Mutational Analysis of a Nanobody Designed Against an ABM Domain Protein

The target is an ABM domain-containing protein from Aspergillus.

Target sequence: MAEIHLIATLRPAPGKAAEVHPSHFLPRFALRRSLFTDLQLRQILCETAENVEQLEPSCLTFLLTECRRPDDTIEFKVIERWASQEALEQHQHKSWLRTMYTAFDERDLLAGPEEIEMLKVISGFTTR

Starting nanobody, numbered sequentially along the chain: EVQLVESGGGLVQAGGSLRLSCVASGITSGTPGMAWYRQPPGNERDWVATIIIPSKFYADSVKGRFTVSRDNAKNTLYLQMNSLEPEDTATYYCWDIFRQIWGQGTLVTVSS

Predicted complex (target, then binder):
Amino acid sequence: MAEIHLIATLRPAPGKAAEVHPSHFLPRFALRRSLFTDLQLRQILCETAENVEQLEPSCLTFLLTECRRPDDTIEFKVIERWASQEALEQHQHKSWLRTMYTAFDERDLLAGPEEIEMLKVISGFTTR
Amino acid sequence: EVQLVESGGGLVQAGGSLRLSCVASGITSGTPGMAWYRQPPGNERDWVATIIIPSKFYADSVKGRFTVSRDNAKNTLYLQMNSLEPEDTATYYCWDIFRQIWGQGTLVTVSS
Repeated sequence: MAEIHLIATLRPAPGKAAEVHPSHFLPRFALRRSLFTDLQLRQILCETAENVEQLEPSCLTFLLTECRRPDDTIEFKVIERWASQEALEQHQHKSWLRTMYTAFDERDLLAGPEEIEMLKVISGFTTR
Repeated sequence: EVQLVESGGGLVQAGGSLRLSCVASGITSGTPGMAWYRQPPGNERDWVATIIIPSKFYADSVKGRFTVSRDNAKNTLYLQMNSLEPEDTATYYCWDIFRQIWGQGTLVTVSS
């Protein structure tokens, strides 16, 4: 069965610096309302990565990464490799994944929908 | 083979309502992520709405007027369109986010 490769991109909700920079001119206690969105999103995504590692042996790669954009915002990118389409579909039905999406919605953590890029491997390798 | 088929388009007067459907065939279970796009005549496809259960997201131009929903038992995605405006005239497409497939489209024409 053909492996599935994808990148998921998650952006913290707008209206705040995607990351709080300590050198910015913000009063020490007057942080923007959505200041902690990136921290909450990060925490929830870390918990998801742990669940995938421990509970889904058909996930071959699950890397939570972050990327600082030129406009000083943060994006989270999850680099995923699944043994099959069926493995990915089973993942999509996990109750703890639905709990994750519910938390994103209830706390308004995302600027927009999660972006998914399905990738076709042209060349290269994943391990030596 | 998974296929998406939209329906429910047609001619409607401004201020009216339509409900679009997108039926997924060739799958045994629904997908958590589906979206609606629209292509006005002579233009590129524009994002309209996304549902990643339970979260729903809308383009600013349709927020408060359009509602995306899904019936998992029927593998059907819906777009309820209220208070339609002539600027909503377009071919509407559904999109399966994880399978990366488009439907064939359904035409909506809103007359003034």

All structures and outcomes here are computational predictions, and none has been confirmed by experiment.

1. The first variant combines T50E and F57N in CDR2, and it ranks far lower than the starting design, which remains the baseline. Binder T50 rests on target P113, while F57 covers L110, G112 and P113 of the same target loop. The variant cannot be placed reliably, so its contacts are unknown. A carboxylate and a small amide probably suit this nonpolar surface poorly, although their effects cannot be separated here.

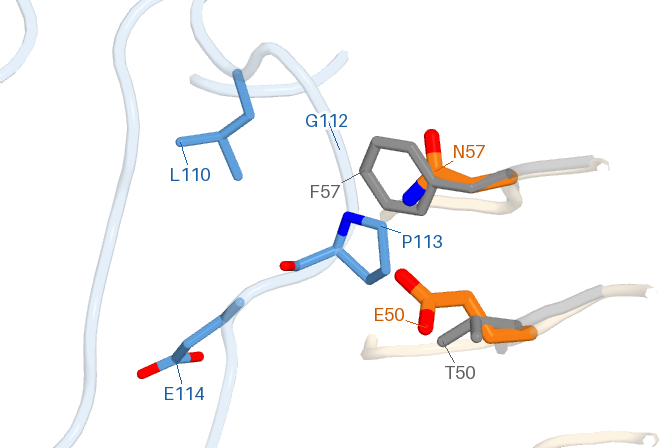
T50E and F57N are overlaid on the baseline pose near target L110, G112, P113 and E114, with old side chains gray, new ones orange and target residues blue. Only one of the repeated predictions is pictured each time, with dashes for its possible hydrogen bonds; the description keeps to bonds found in a majority of the models.

2. With I97W in CDR3, predicted affinity decreases sharply. Binder I97 lies against I116, on a strand of the target, and the tryptophan variant yields no dependable model of the complex. Both side chains are hydrophobic, so the likely difficulty is fitting a broad, rigid indole into the space of an isoleucine.

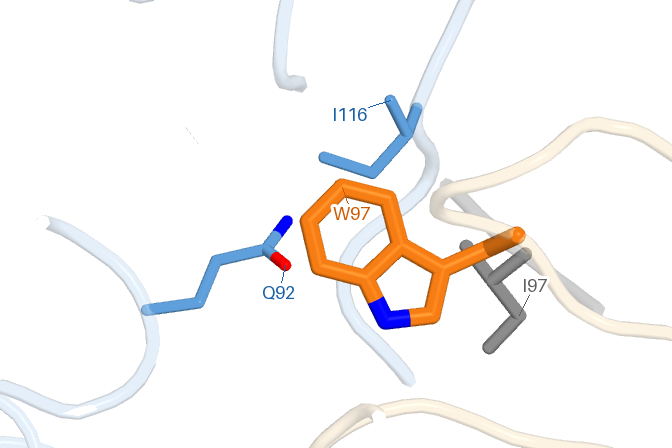
I97W is shown with target Q92 and I116.

3. Pairing G30R with P32V in CDR1 makes predicted binding much weaker. In the baseline, binder G30 forms a backbone hydrogen bond with target H93, and P32 sits against target Q92. The variant's orientation is uncertain. Arginine adds a long, positive side chain, while valine removes proline's restraint on the backbone, and either could unsettle the loop against this helical surface.

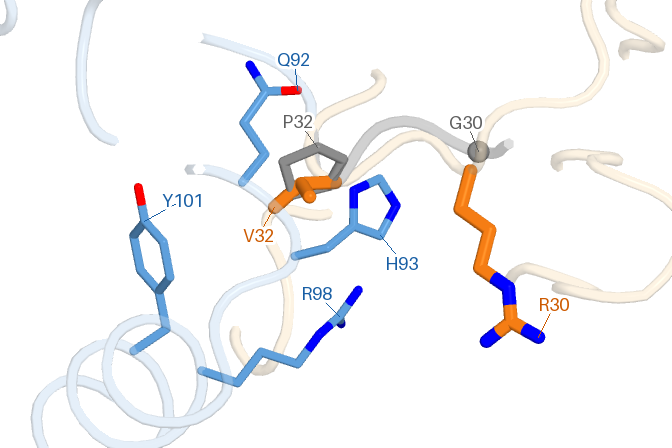
G30R and P32V are overlaid on the baseline pose near target Q92, H93, R98 and Y101.

4. A variant carrying I53V in CDR2 and I97V in CDR3 ranks higher and becomes the baseline. Binder I53 only grazes target R98 and Y101, and V53 retains a faint contact with Y101. V97 trades packing against target I116 for light contact with E114 and I116, while binder Q100 gains a hydrogen bond to the I116 backbone. Trimming a carbon from each side chain may let the loops settle more comfortably, but neither mutation can be credited alone.

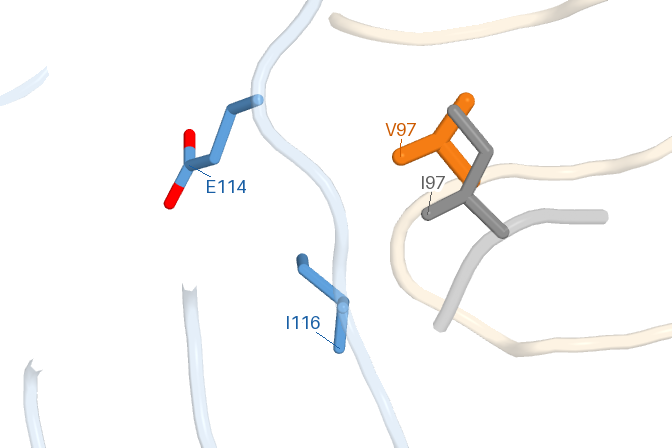
I97V is shown with target E114 and I116.

5. The CDR2 mutation F57Y causes a large decrease in predicted affinity. Tyrosine adds only a hydroxyl to the ring that covers target L110, G112 and P113, yet no reliable arrangement of the complex emerges. The site may lack room for that oxygen, or a hydrogen-bonding partner to repay the cost of removing it from water.

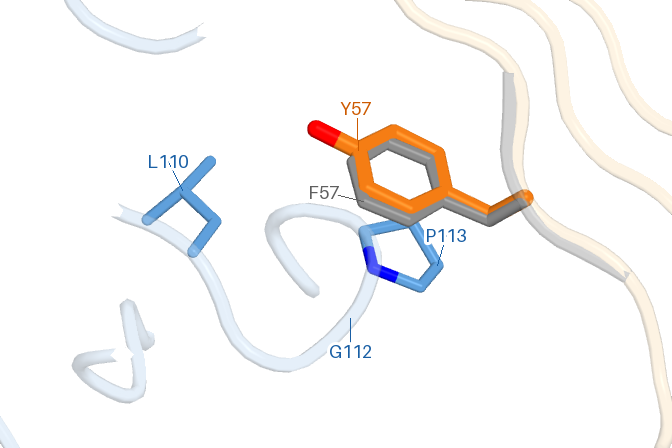
F57Y is overlaid on the baseline pose beside target L110, G112 and P113.

6. F57L, at the same position, ranks far lower than the baseline. Leucine preserves hydrophobicity, but the model is too uncertain to show whether it reaches target L110, G112 or P113. Together with the tyrosine result, this suggests that the target loop favors a flat, wholly nonpolar ring, which can lie close against glycine and proline.

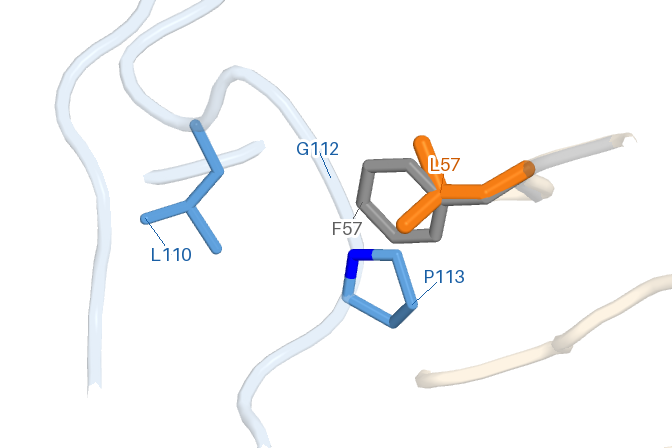
F57L is overlaid on the baseline pose beside target L110, G112 and P113.

7. Predicted binding is stronger with S55L in CDR2, and the mutation joins the baseline. Binder S55 touches target D105 and hydrogen-bonds to it. Leucine gives up that bond, keeps the contact and also reaches Y101 and F104 on the same target helix. Covering these aromatic side chains plausibly outweighs a hydrogen bond that water can replace.

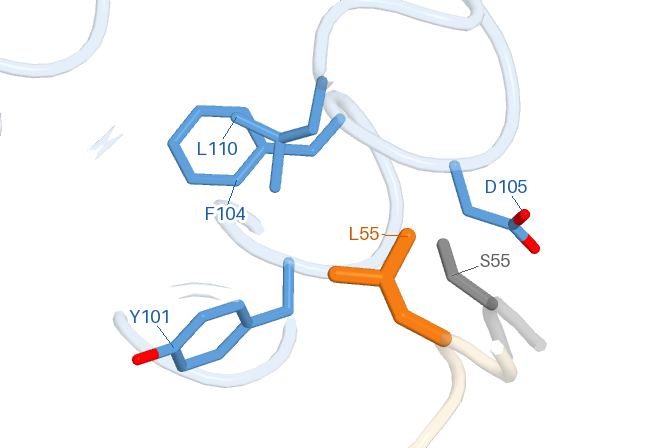
S55L is shown with target Y101, F104, D105 and L110.

8. When P32W in CDR1 accompanies V53Q in CDR2, predicted affinity decreases. Binder W32 leans on target R98 in place of the proline's contact with Q92, while Q53, like the valine, merely brushes target Y101. Losing the Q92 contact may be costly, but so may placing a flexible, polar residue at position 53.

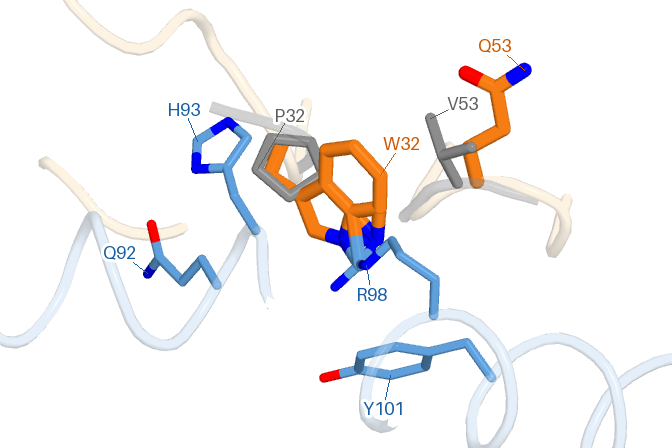
P32W and V53Q are shown with target Q92, H93, R98 and Y101.

9. The combination of V53A in CDR2 and F98E in CDR3 ranks far lower. Binder V53 has only a glancing contact with target Y101, whereas binder F98 presses against target Q92 and I116. The variant gives no trustworthy contacts for comparison. Replacing a packed aromatic ring with a charge is the more likely cause, though the alanine may contribute.

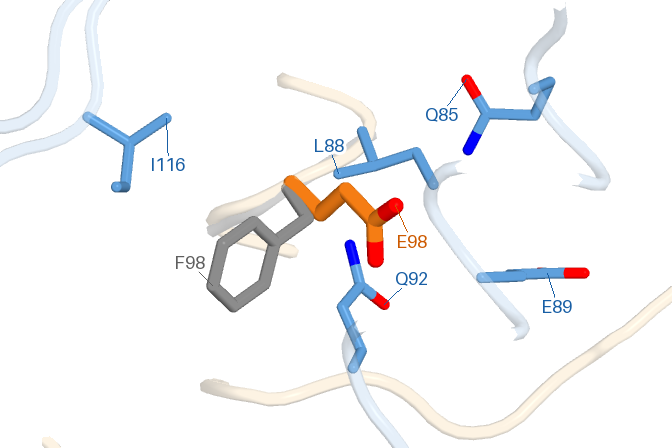
F98E is overlaid on the baseline pose among target Q85, L88, E89, Q92 and I116.

10. S29D in CDR1 and R99F in CDR3 together give weaker predicted binding. Binder D29 makes fuller contact with target H93 than serine does. F99 lies against target Q85 and E89 but cannot form arginine's salt bridge to E89. The cost could come from the new negative charge, the lost ion pair or an aromatic ring among polar neighbors; added contacts are not necessarily favorable ones.

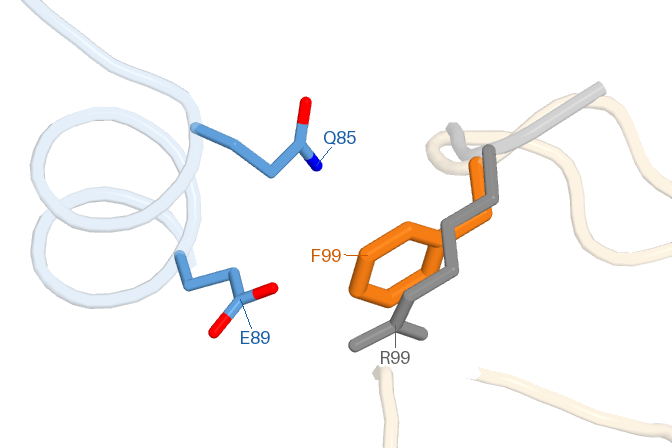
R99F is shown with target Q85 and E89.

11. Introducing G30K into CDR1 decreases predicted affinity greatly. The complex is too uncertain to tell whether the backbone hydrogen bond to target H93 survives. The result echoes variant 3, which also puts a positive residue here. A long, cationic side chain may be unwelcome near target H93 and R98.

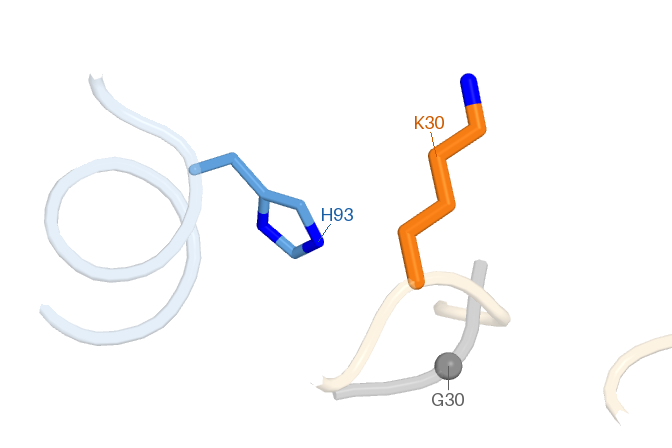
G30K is overlaid on the baseline pose near target H93.

12. With G33F in CDR1, predicted affinity increases, and this variant becomes the baseline. Binder G33 has no consistent target contact, but phenylalanine reaches target E114 and I116. Elsewhere, binder I52 regains its starting contact with E114, and binder F98 adds packing against target L6 and a backbone hydrogen bond with Q85. Binder Q100 loses its bond to the I116 backbone. The new ring appears to fill unused space and help seat its neighbors, more than offsetting that loss.

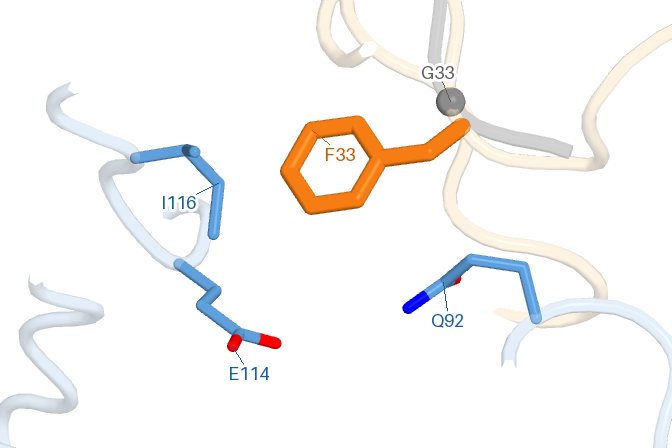
G33F is shown with target Q92, E114 and I116.

13. A variant with P32Y in CDR1 and T50I in CDR2 ranks about level with the baseline and is not carried forward. Binder P32 now touches target Q92 and R98; tyrosine keeps both and adds H93, which binder S29 also comes to rest against. I50 meets target P113 as threonine does. Both mutations seem tolerated, unless opposing effects cancel, and the extra contacts bring no evident benefit.

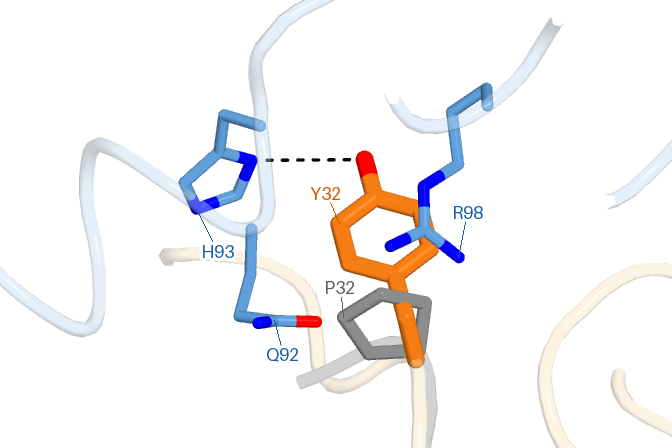
P32Y is shown with target Q92, H93 and R98.

14. Predicted binding becomes much weaker with T50D in CDR2. Binder T50 sits against target P113, and the aspartate variant has no well-defined placement. Both variants with an acid at position 50 fare badly, while the one with isoleucine holds level. This pattern suggests a penalty for burying negative charge against the target proline.

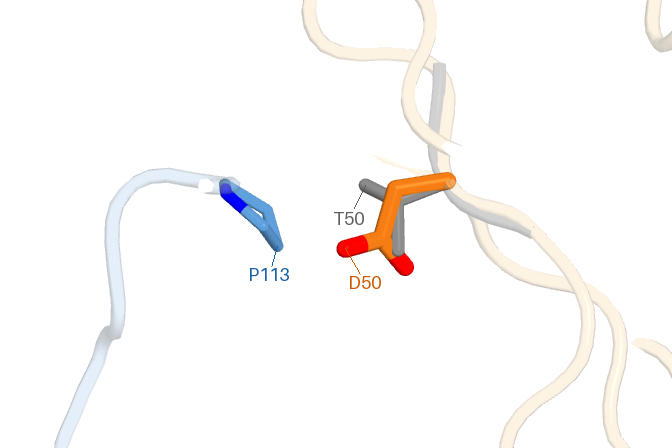
T50D is overlaid on the baseline pose beside target P113.

15. G30Y in CDR1 leaves predicted affinity essentially unchanged, so the baseline keeps glycine. Tyrosine preserves the backbone hydrogen bond to target H93 and adds no other contact. Bulk alone is therefore unlikely to explain the arginine and lysine results. Charge fits better, with the caveat that those variants lack F33.

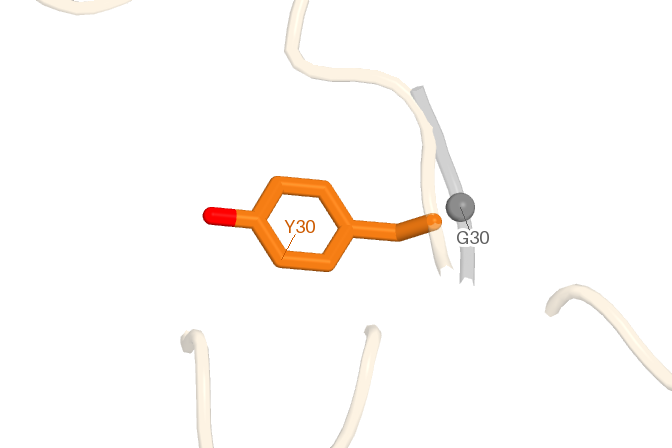
G30Y is shown with no target residue close enough to draw.

16. The CDR3 variant F98G ranks far lower. In the baseline, binder F98 nestles among target L6, L88, Q92 and I116. Glycine retains the backbone hydrogen bond to target Q85 but loses all of this packing, and a new contact between binder P32 and target H93 does not compensate. The ring's bridging of helix and strands is probably what matters, although glycine may also loosen CDR3.

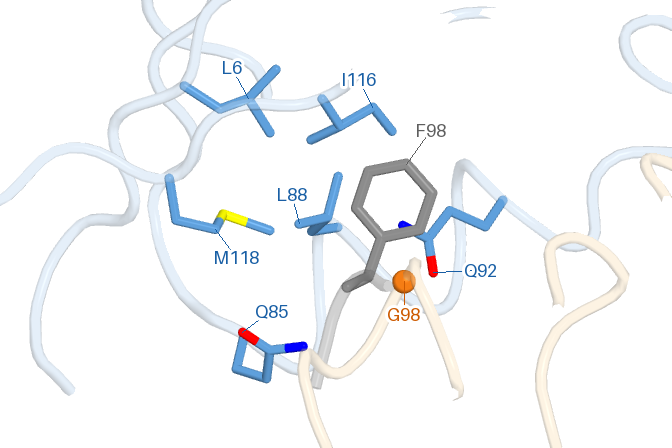
F98G is shown with target L6, Q85, L88, Q92, I116 and M118.

17. After R99I in CDR3, predicted binding is about the same, and the baseline stands. Isoleucine still touches target E89 but forms no salt bridge, while binder P32 picks up a contact with target H93. The ion pair thus seems dispensable. The decrease in variant 10 may owe more to S29D or to the phenylalanine itself, though the baselines differ.

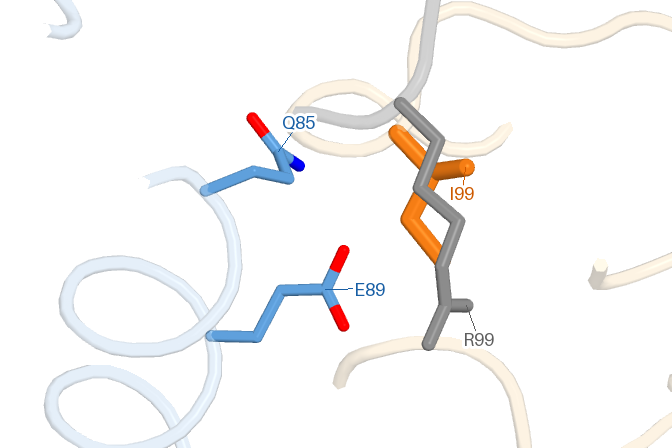
R99I is shown with target Q85 and E89.

The best design is variant 12, which carries G33F, I53V, S55L and I97V. It ranks far higher than the starting nanobody, and its interface is predicted with confidence.

Final sequence: EVQLVESGGGLVQAGGSLRLSCVASGITSGTPFMAWYRQPPGNERDWVATIIVPLKFYADSVKGRFTVSRDNAKNTLYLQMNSLEPEDTATYYCWDVFRQIWGQGTLVTVSS

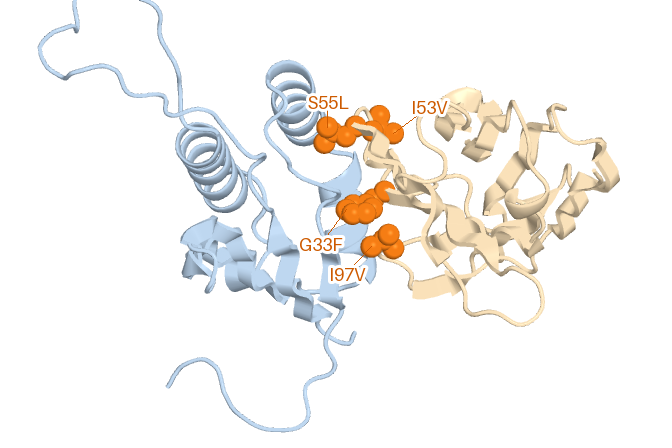
The final complex is shown with the target pale blue, the binder pale orange and the side chains that differ from the start as orange spheres.

Against this target, the predictions favor closely fitted nonpolar packing built around two binder phenylalanines. F57 covers the target loop at L110, G112 and P113, where neither tyrosine nor leucine substitutes, and F98 lies among target L6, L88, Q92 and I116. Predicted affinity increases when binder F33 adds a ring over target E114 and I116, and when binder L55 supplies a hydrophobic side chain beside target Y101 and F104. Valines at binder positions 53 and 97 are favored as a pair, and position 50 suits an uncharged residue such as threonine or isoleucine. Binder W47, I52, P54 and Q100 also line the interface, but their preferences are untested.

The predictions argue against acidic residues at binder position 50, positive ones at 30, tryptophan at 97 and removal of the ring at 98. Side-chain polar bonds appear more negotiable: the hydrogen bond from position 55 and the salt bridge from position 99 can each give way to an aliphatic contact without weakening predicted binding.